# Reading a nanobody interface, mutation by mutation

Our target was 2-amino-4-hydroxy-6-hydroxymethyldihydropteridine pyrophosphokinase from Xanthomonadales, with this sequence: MKTDTTTSLSEMSPRVLLMLGSNVDAEQQLDAAMRLLDGQFGVIQRSGRHWTPAAGSTDAPAYLNQAVVIRSKLDRVRLRERLRAVESQLGRRRPSPEPGLCPIDIDAVGRWLPEFEVWDTKSYTAQYAQLPLRDIAPEGI

Our starting binder was this nanobody: QVQLQESGGGLVQAGGSLRLSCAASGSRISDNPVGWYRQAPGKQREFVAISGNGNINYAGSVKGRFTISRDNAKNTVYLQMNSLEPEDTAVYYCNVIVNQRLYWGQGTQVTVSA

We number each chain sequentially, without an antibody numbering scheme. Every structure and binding change you will meet was computed, and none was measured.

The site included a target strand at F116 to V118, a helical surface running from T121 to D135, and a loop around I141. Each candidate was made from the best nanobody so far, which we call the parent, and compared with it.

## G52Y/R101K

We began with G52 in CDR2, which had no steady contact, and R101 in CDR3, which grazed target F116. By the model's reckoning, G52Y/R101K was a far stronger binder, and it became the parent.

Y52 lay against target T121 and T125, while K101 still only grazed F116. Binder Y58 gained a backbone hydrogen bond to target Q127, and binder N53 and I97 gave up some contacts. The ring plausibly covered bare threonine surface, though this pair alone could not assign credit.

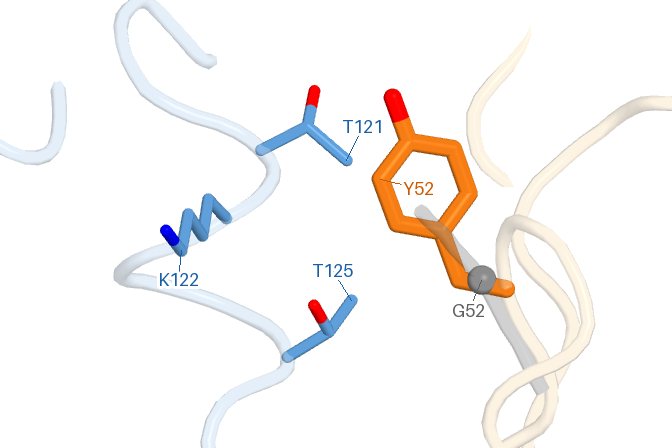
G52Y beside target T121, K122 and T125, with the old side chain gray, the new one orange and target residues blue. In every panel, a dashed line is a polar contact in that particular model; only those that persist from model to model count as bonds in the text.

## I97Y/L102I

In CDR3, I97 touched target V118 and Y124, and L102 touched those along with F116 and I141. With I97Y/L102I, the binder was expected to bind far less tightly.

The model could not place it reliably. Extra bulk or altered branching may have disrupted this hydrophobic patch.

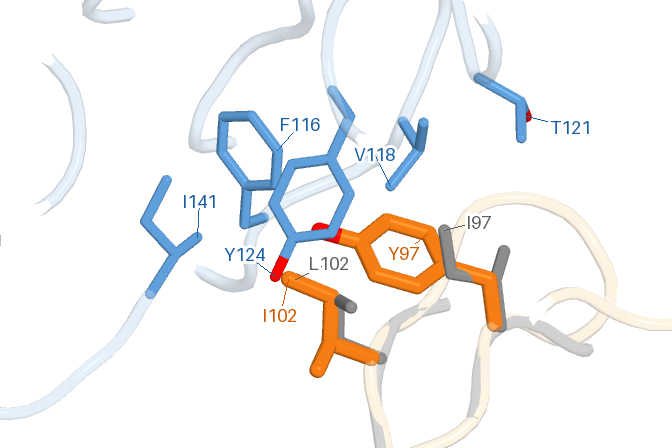
I97Y/L102I overlaid on the parent's pose, with target F116, V118, T121, Y124 and I141.

## Y52N/Q100M

Y52 covered the target's threonines. Q100, in CDR3, touched target E117 and V118, hydrogen bonding to the V118 backbone through both its backbone and its side chain. In the prediction, Y52N/Q100M seemed to hurt badly.

No dependable binding arrangement emerged. A ring and a side-chain hydrogen bond had gone together, and either might have mattered.

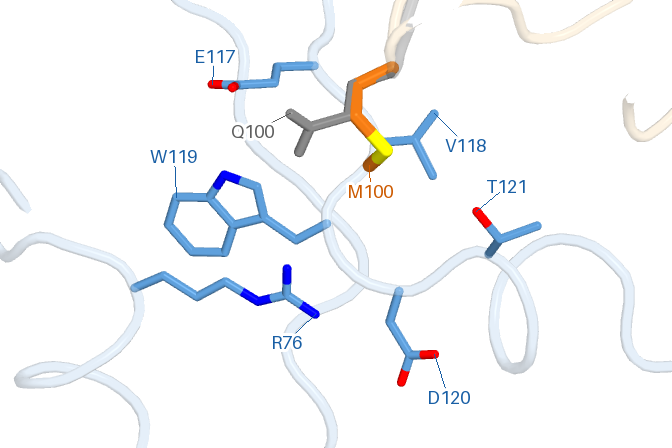
Q100M overlaid on the parent's pose, with target R76 and E117 to T121.

## Y52Q

Here only Y52, resting on target T121 and T125, was replaced. It seemed from the model that Y52Q bound much less strongly than the parent.

Its position on the target was uncertain. Flexible, polar glutamine presumably could not replace the ring's broad surface.

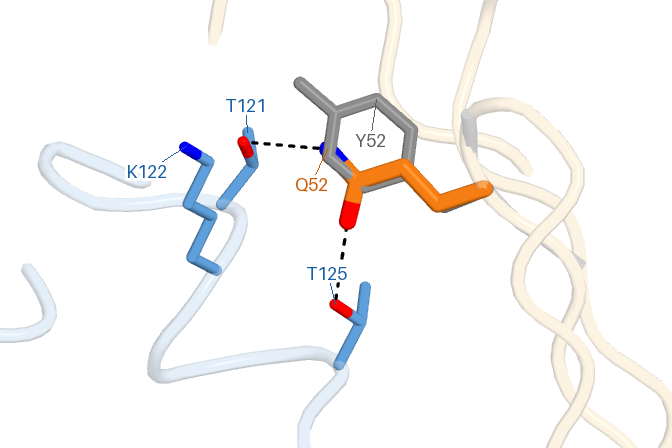
Y52Q beside target T121, K122 and T125.

## N57L

N57, in CDR2, hydrogen bonded to the target's T125 backbone and touched Q127. The model reckoned N57L a stronger binder, and we carried it forward as the parent.

Leucine kept the Q127 contact without the hydrogen bond, and binder F47 and Y58 lost their contacts with Q127. The contacts do not explain the gain, though leucine may have been cheaper to take out of water.

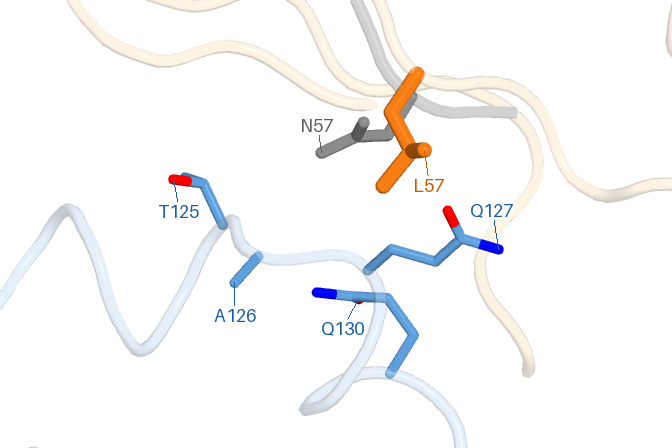
N57L beside target T125, A126, Q127 and Q130.

## K101M

K101 only brushed target E115 and F116. With K101M, the binder was expected to bind about as tightly, so lysine stayed.

Methionine settled against target E115, F116 and E117, and binder L102 gained a backbone hydrogen bond to F116. Notice that added contacts brought no predicted benefit. Perhaps they merely offset losing a positive charge near glutamates.

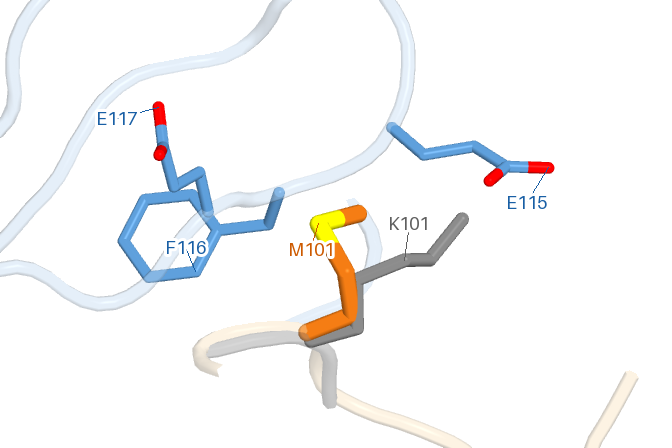
K101M beside target E115, F116 and E117.

## N95E

N95, at the base of CDR3, hydrogen bonded to target Y124. The N95E mutation seemed to hurt predicted binding.

Glutamate kept a hydrogen bond to Y124 and also pressed against it, while binder Q100 gained contact with target V118. Those contacts do not account for the loss, but partly burying a charge could have been costly.

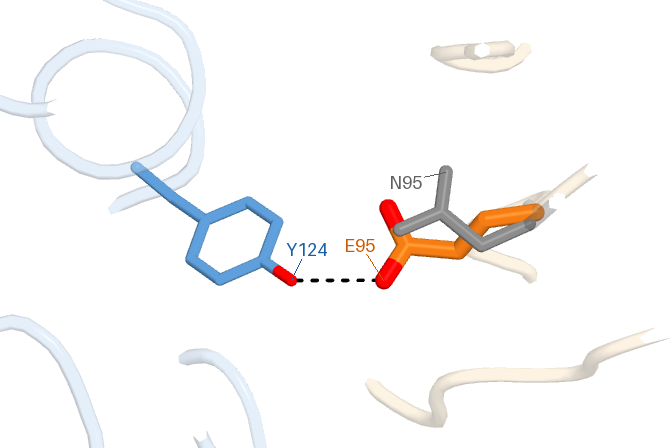
N95E beside target Y124.

## P33A/L102P

P33, in CDR1, rested on target T121, and L102 sat in the hydrophobic patch. The modelled P33A/L102P candidate appeared to bind less strongly than the parent.

A33 only skimmed T121 and T125. P102 kept the patch except for Y124, which also lost its hydrogen bond to binder N95. Framework contacts shifted around target R134 and P138. A looser hold on Y124 is a plausible cause, though we cannot separate the mutations.

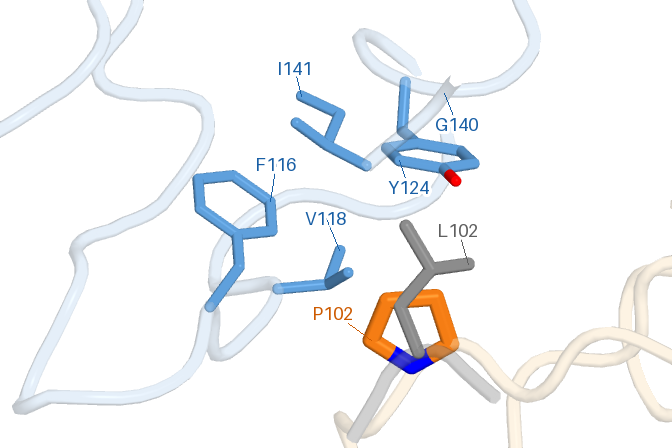
L102P beside target F116, V118, Y124, G140 and I141.

## I50L

I50, in CDR2, lay against target T125 and Q130. By the model's reckoning, I50L was a weaker binder than the parent.

Leucine touched the same residues, so contacts alone give no answer. Isoleucine branches closer to the backbone, which may have suited the space better.

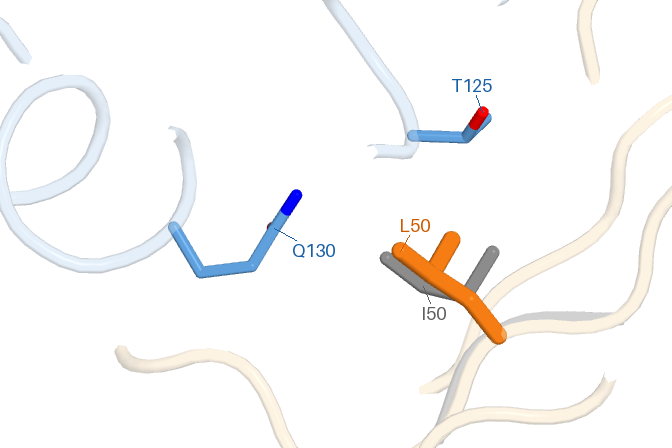
I50L beside target T125 and Q130.

## L102Y

L102 nestled among target F116, V118, Y124 and I141. With L102Y, much looser binding was expected.

The model found no trustworthy placement. Tyrosine was probably too large for the space that leucine filled.

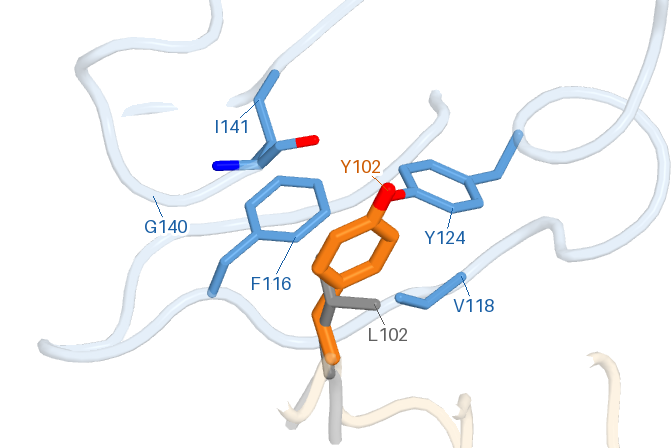
L102Y overlaid on the parent's pose, with target F116, V118, Y124, G140 and I141.

## K101R

This mutation restored the original arginine where K101 brushed target E115 and F116. K101R seemed to do essentially nothing to predicted binding, and the parent kept lysine.

Arginine made glancing contact with target F116 and E117, as you might expect of a peripheral position. That suggests G52Y supplied the gain in our first candidate.

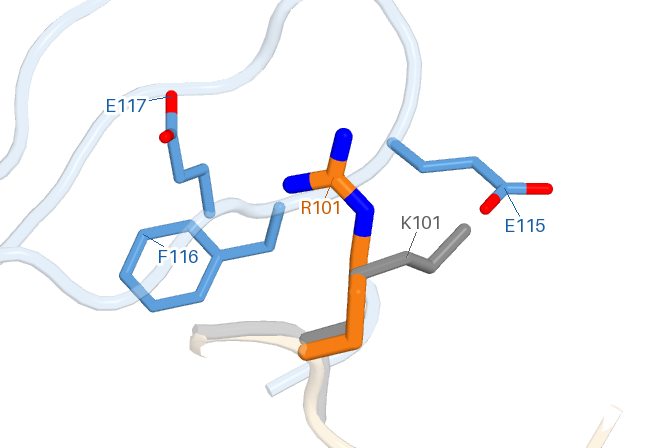
K101R beside target E115, F116 and E117.

## I50Y

We returned to I50 and its contacts with target T125 and Q130. It seemed that I50Y bound far less strongly in the model.

The complex could not be predicted with confidence. A ring may have been too bulky this close to the target's helical surface.

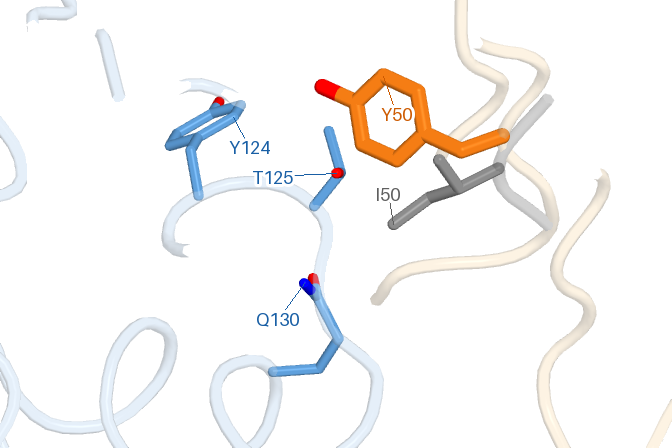
I50Y beside target Y124, T125 and Q130.

## Q100I

In this parent, Q100 held the target's V118 backbone through backbone and side-chain hydrogen bonds. The model reckoned Q100I a much weaker binder.

No reliable arrangement emerged. Like the methionine tried earlier, isoleucine has no amide, so it probably sacrificed a bond that helped anchor CDR3 to the target strand.

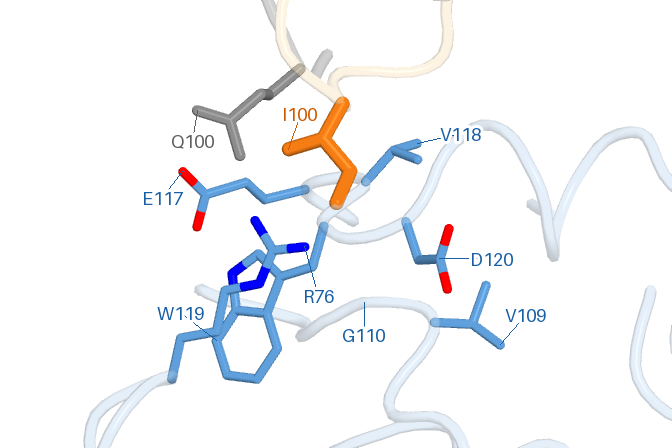
Q100I overlaid on the parent's pose, with target R76, V109, G110 and E117 to D120.

## I50V

This mutation shortened I50, which spanned target T125 and Q130, by one carbon. With I50V, the binder was expected to bind far less tightly.

Valine reached T125 but not Q130, and binder Q44 lost its hydrogen bond to the target's R134 backbone. Taken with leucine and tyrosine, this suggests the position needed both isoleucine's reach and its shape.

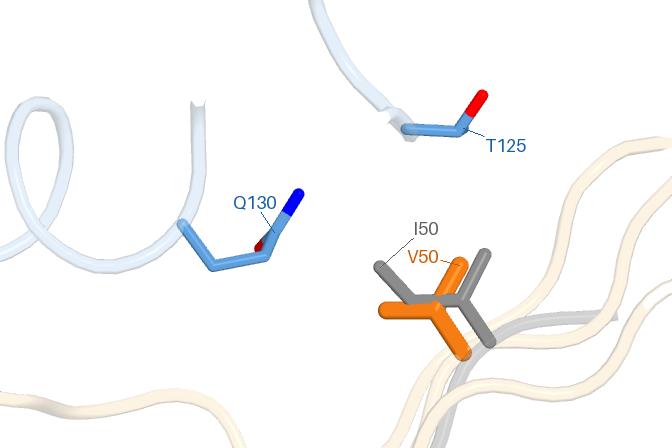
I50V beside target T125 and Q130.

## N95V/L102F

Both N95 and L102 met target Y124, by a hydrogen bond and by hydrophobic contact respectively. The N95V/L102F change seemed to hurt severely in the prediction.

The model could not settle on a placement. Valine could not make that bond, and phenylalanine may have crowded the patch, but their shares are unknown.

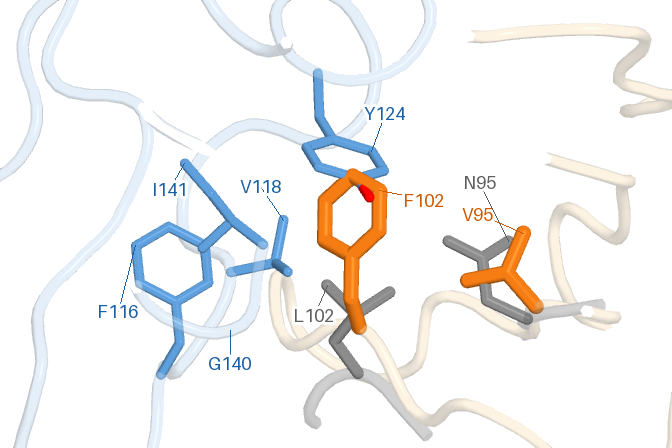
N95V/L102F overlaid on the parent's pose, with target F116, V118, Y124, G140 and I141.

## P33E/Y52R

P33 and Y52 both rested on target T121, with Y52 also covering T125. The modelled P33E/Y52R candidate appeared to bind much less strongly than the parent.

Its binding arrangement was unresolved. Flexible, charged side chains may have been poor substitutes for rings on this uncharged surface.

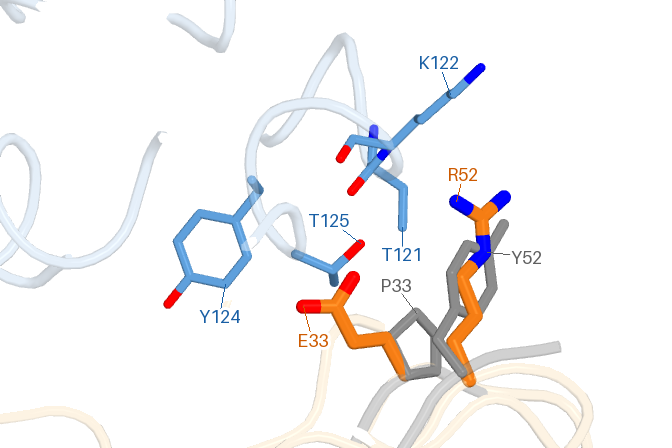
P33E/Y52R overlaid on the parent's pose, with target T121, K122, Y124 and T125.

## Y52W/L102M

These mutations involved Y52 on the target's threonines and L102 in the patch around target V118. By the model's reckoning, Y52W/L102M was a far weaker binder.

It had no convincing placement, although both replacements were chemically similar to the originals. Shape may have mattered at either position.

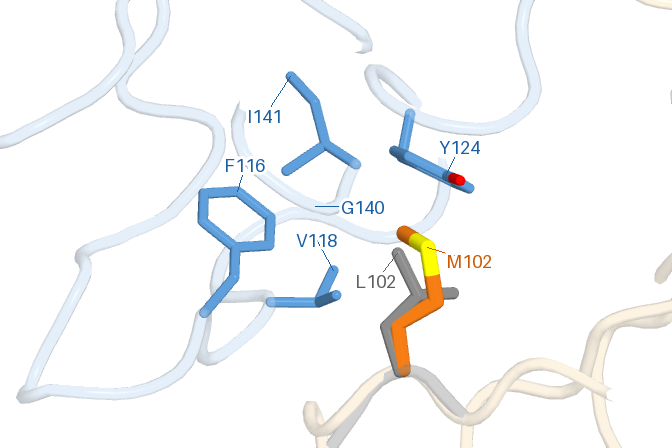
L102M overlaid on the parent's pose, with target F116, V118, Y124, G140 and I141.

## Y52F/L102S

Y52, against target T121 and T125, lost its hydroxyl, while L102, in the hydrophobic patch, became small and polar. With Y52F/L102S, binding was expected to be far looser.

Again the placement was uncertain. Serine may have left the patch unfilled, so we cannot conclude that the tyrosine hydroxyl mattered.

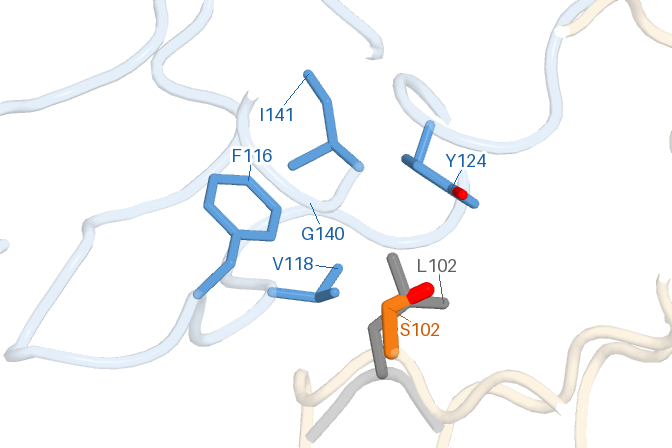
L102S overlaid on the parent's pose, with target F116, V118, Y124, G140 and I141.

## G52Y/N57L/R101K

Our best design carried G52Y/N57L/R101K. It was predicted to bind far more strongly than the starting nanobody, with a confidently modelled interface.

Its sequence was: QVQLQESGGGLVQAGGSLRLSCAASGSRISDNPVGWYRQAPGKQREFVAISYNGNILYAGSVKGRFTISRDNAKNTVYLQMNSLEPEDTAVYYCNVIVNQKLYWGQGTQVTVSA

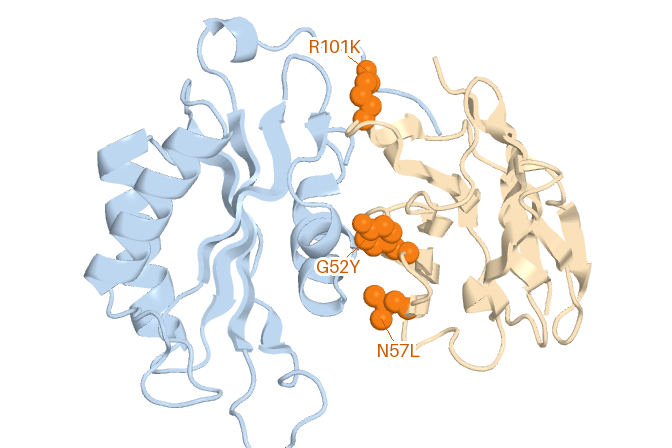
The final complex, with the target pale blue, the binder pale orange and the side chains changed from the start as orange spheres.

So what does this target want? Along its helical surface, the predictions favored tyrosine at binder position 52 over target T121 and T125, isoleucine at 50 reaching T125 and Q130, and leucine over asparagine at 57 beside Q127.

In CDR3, they favored neutral N95 bonding to target Y124, the Q100 amide bonding to the target's V118 backbone, and L102 among target F116, V118, Y124 and I141. Binder P33 and I97 added nonpolar contacts but were never changed alone. Position 101 accepted lysine, arginine or methionine about equally.

The predictions argued against tyrosine at 50 or 102, shortening or reshaping I50, a negative charge at 95, and trading away the ring at 52 or the amide at 100. They favored side chains whose shape and chemistry matched their partners, and extra contacts alone were no guarantee of a predicted gain.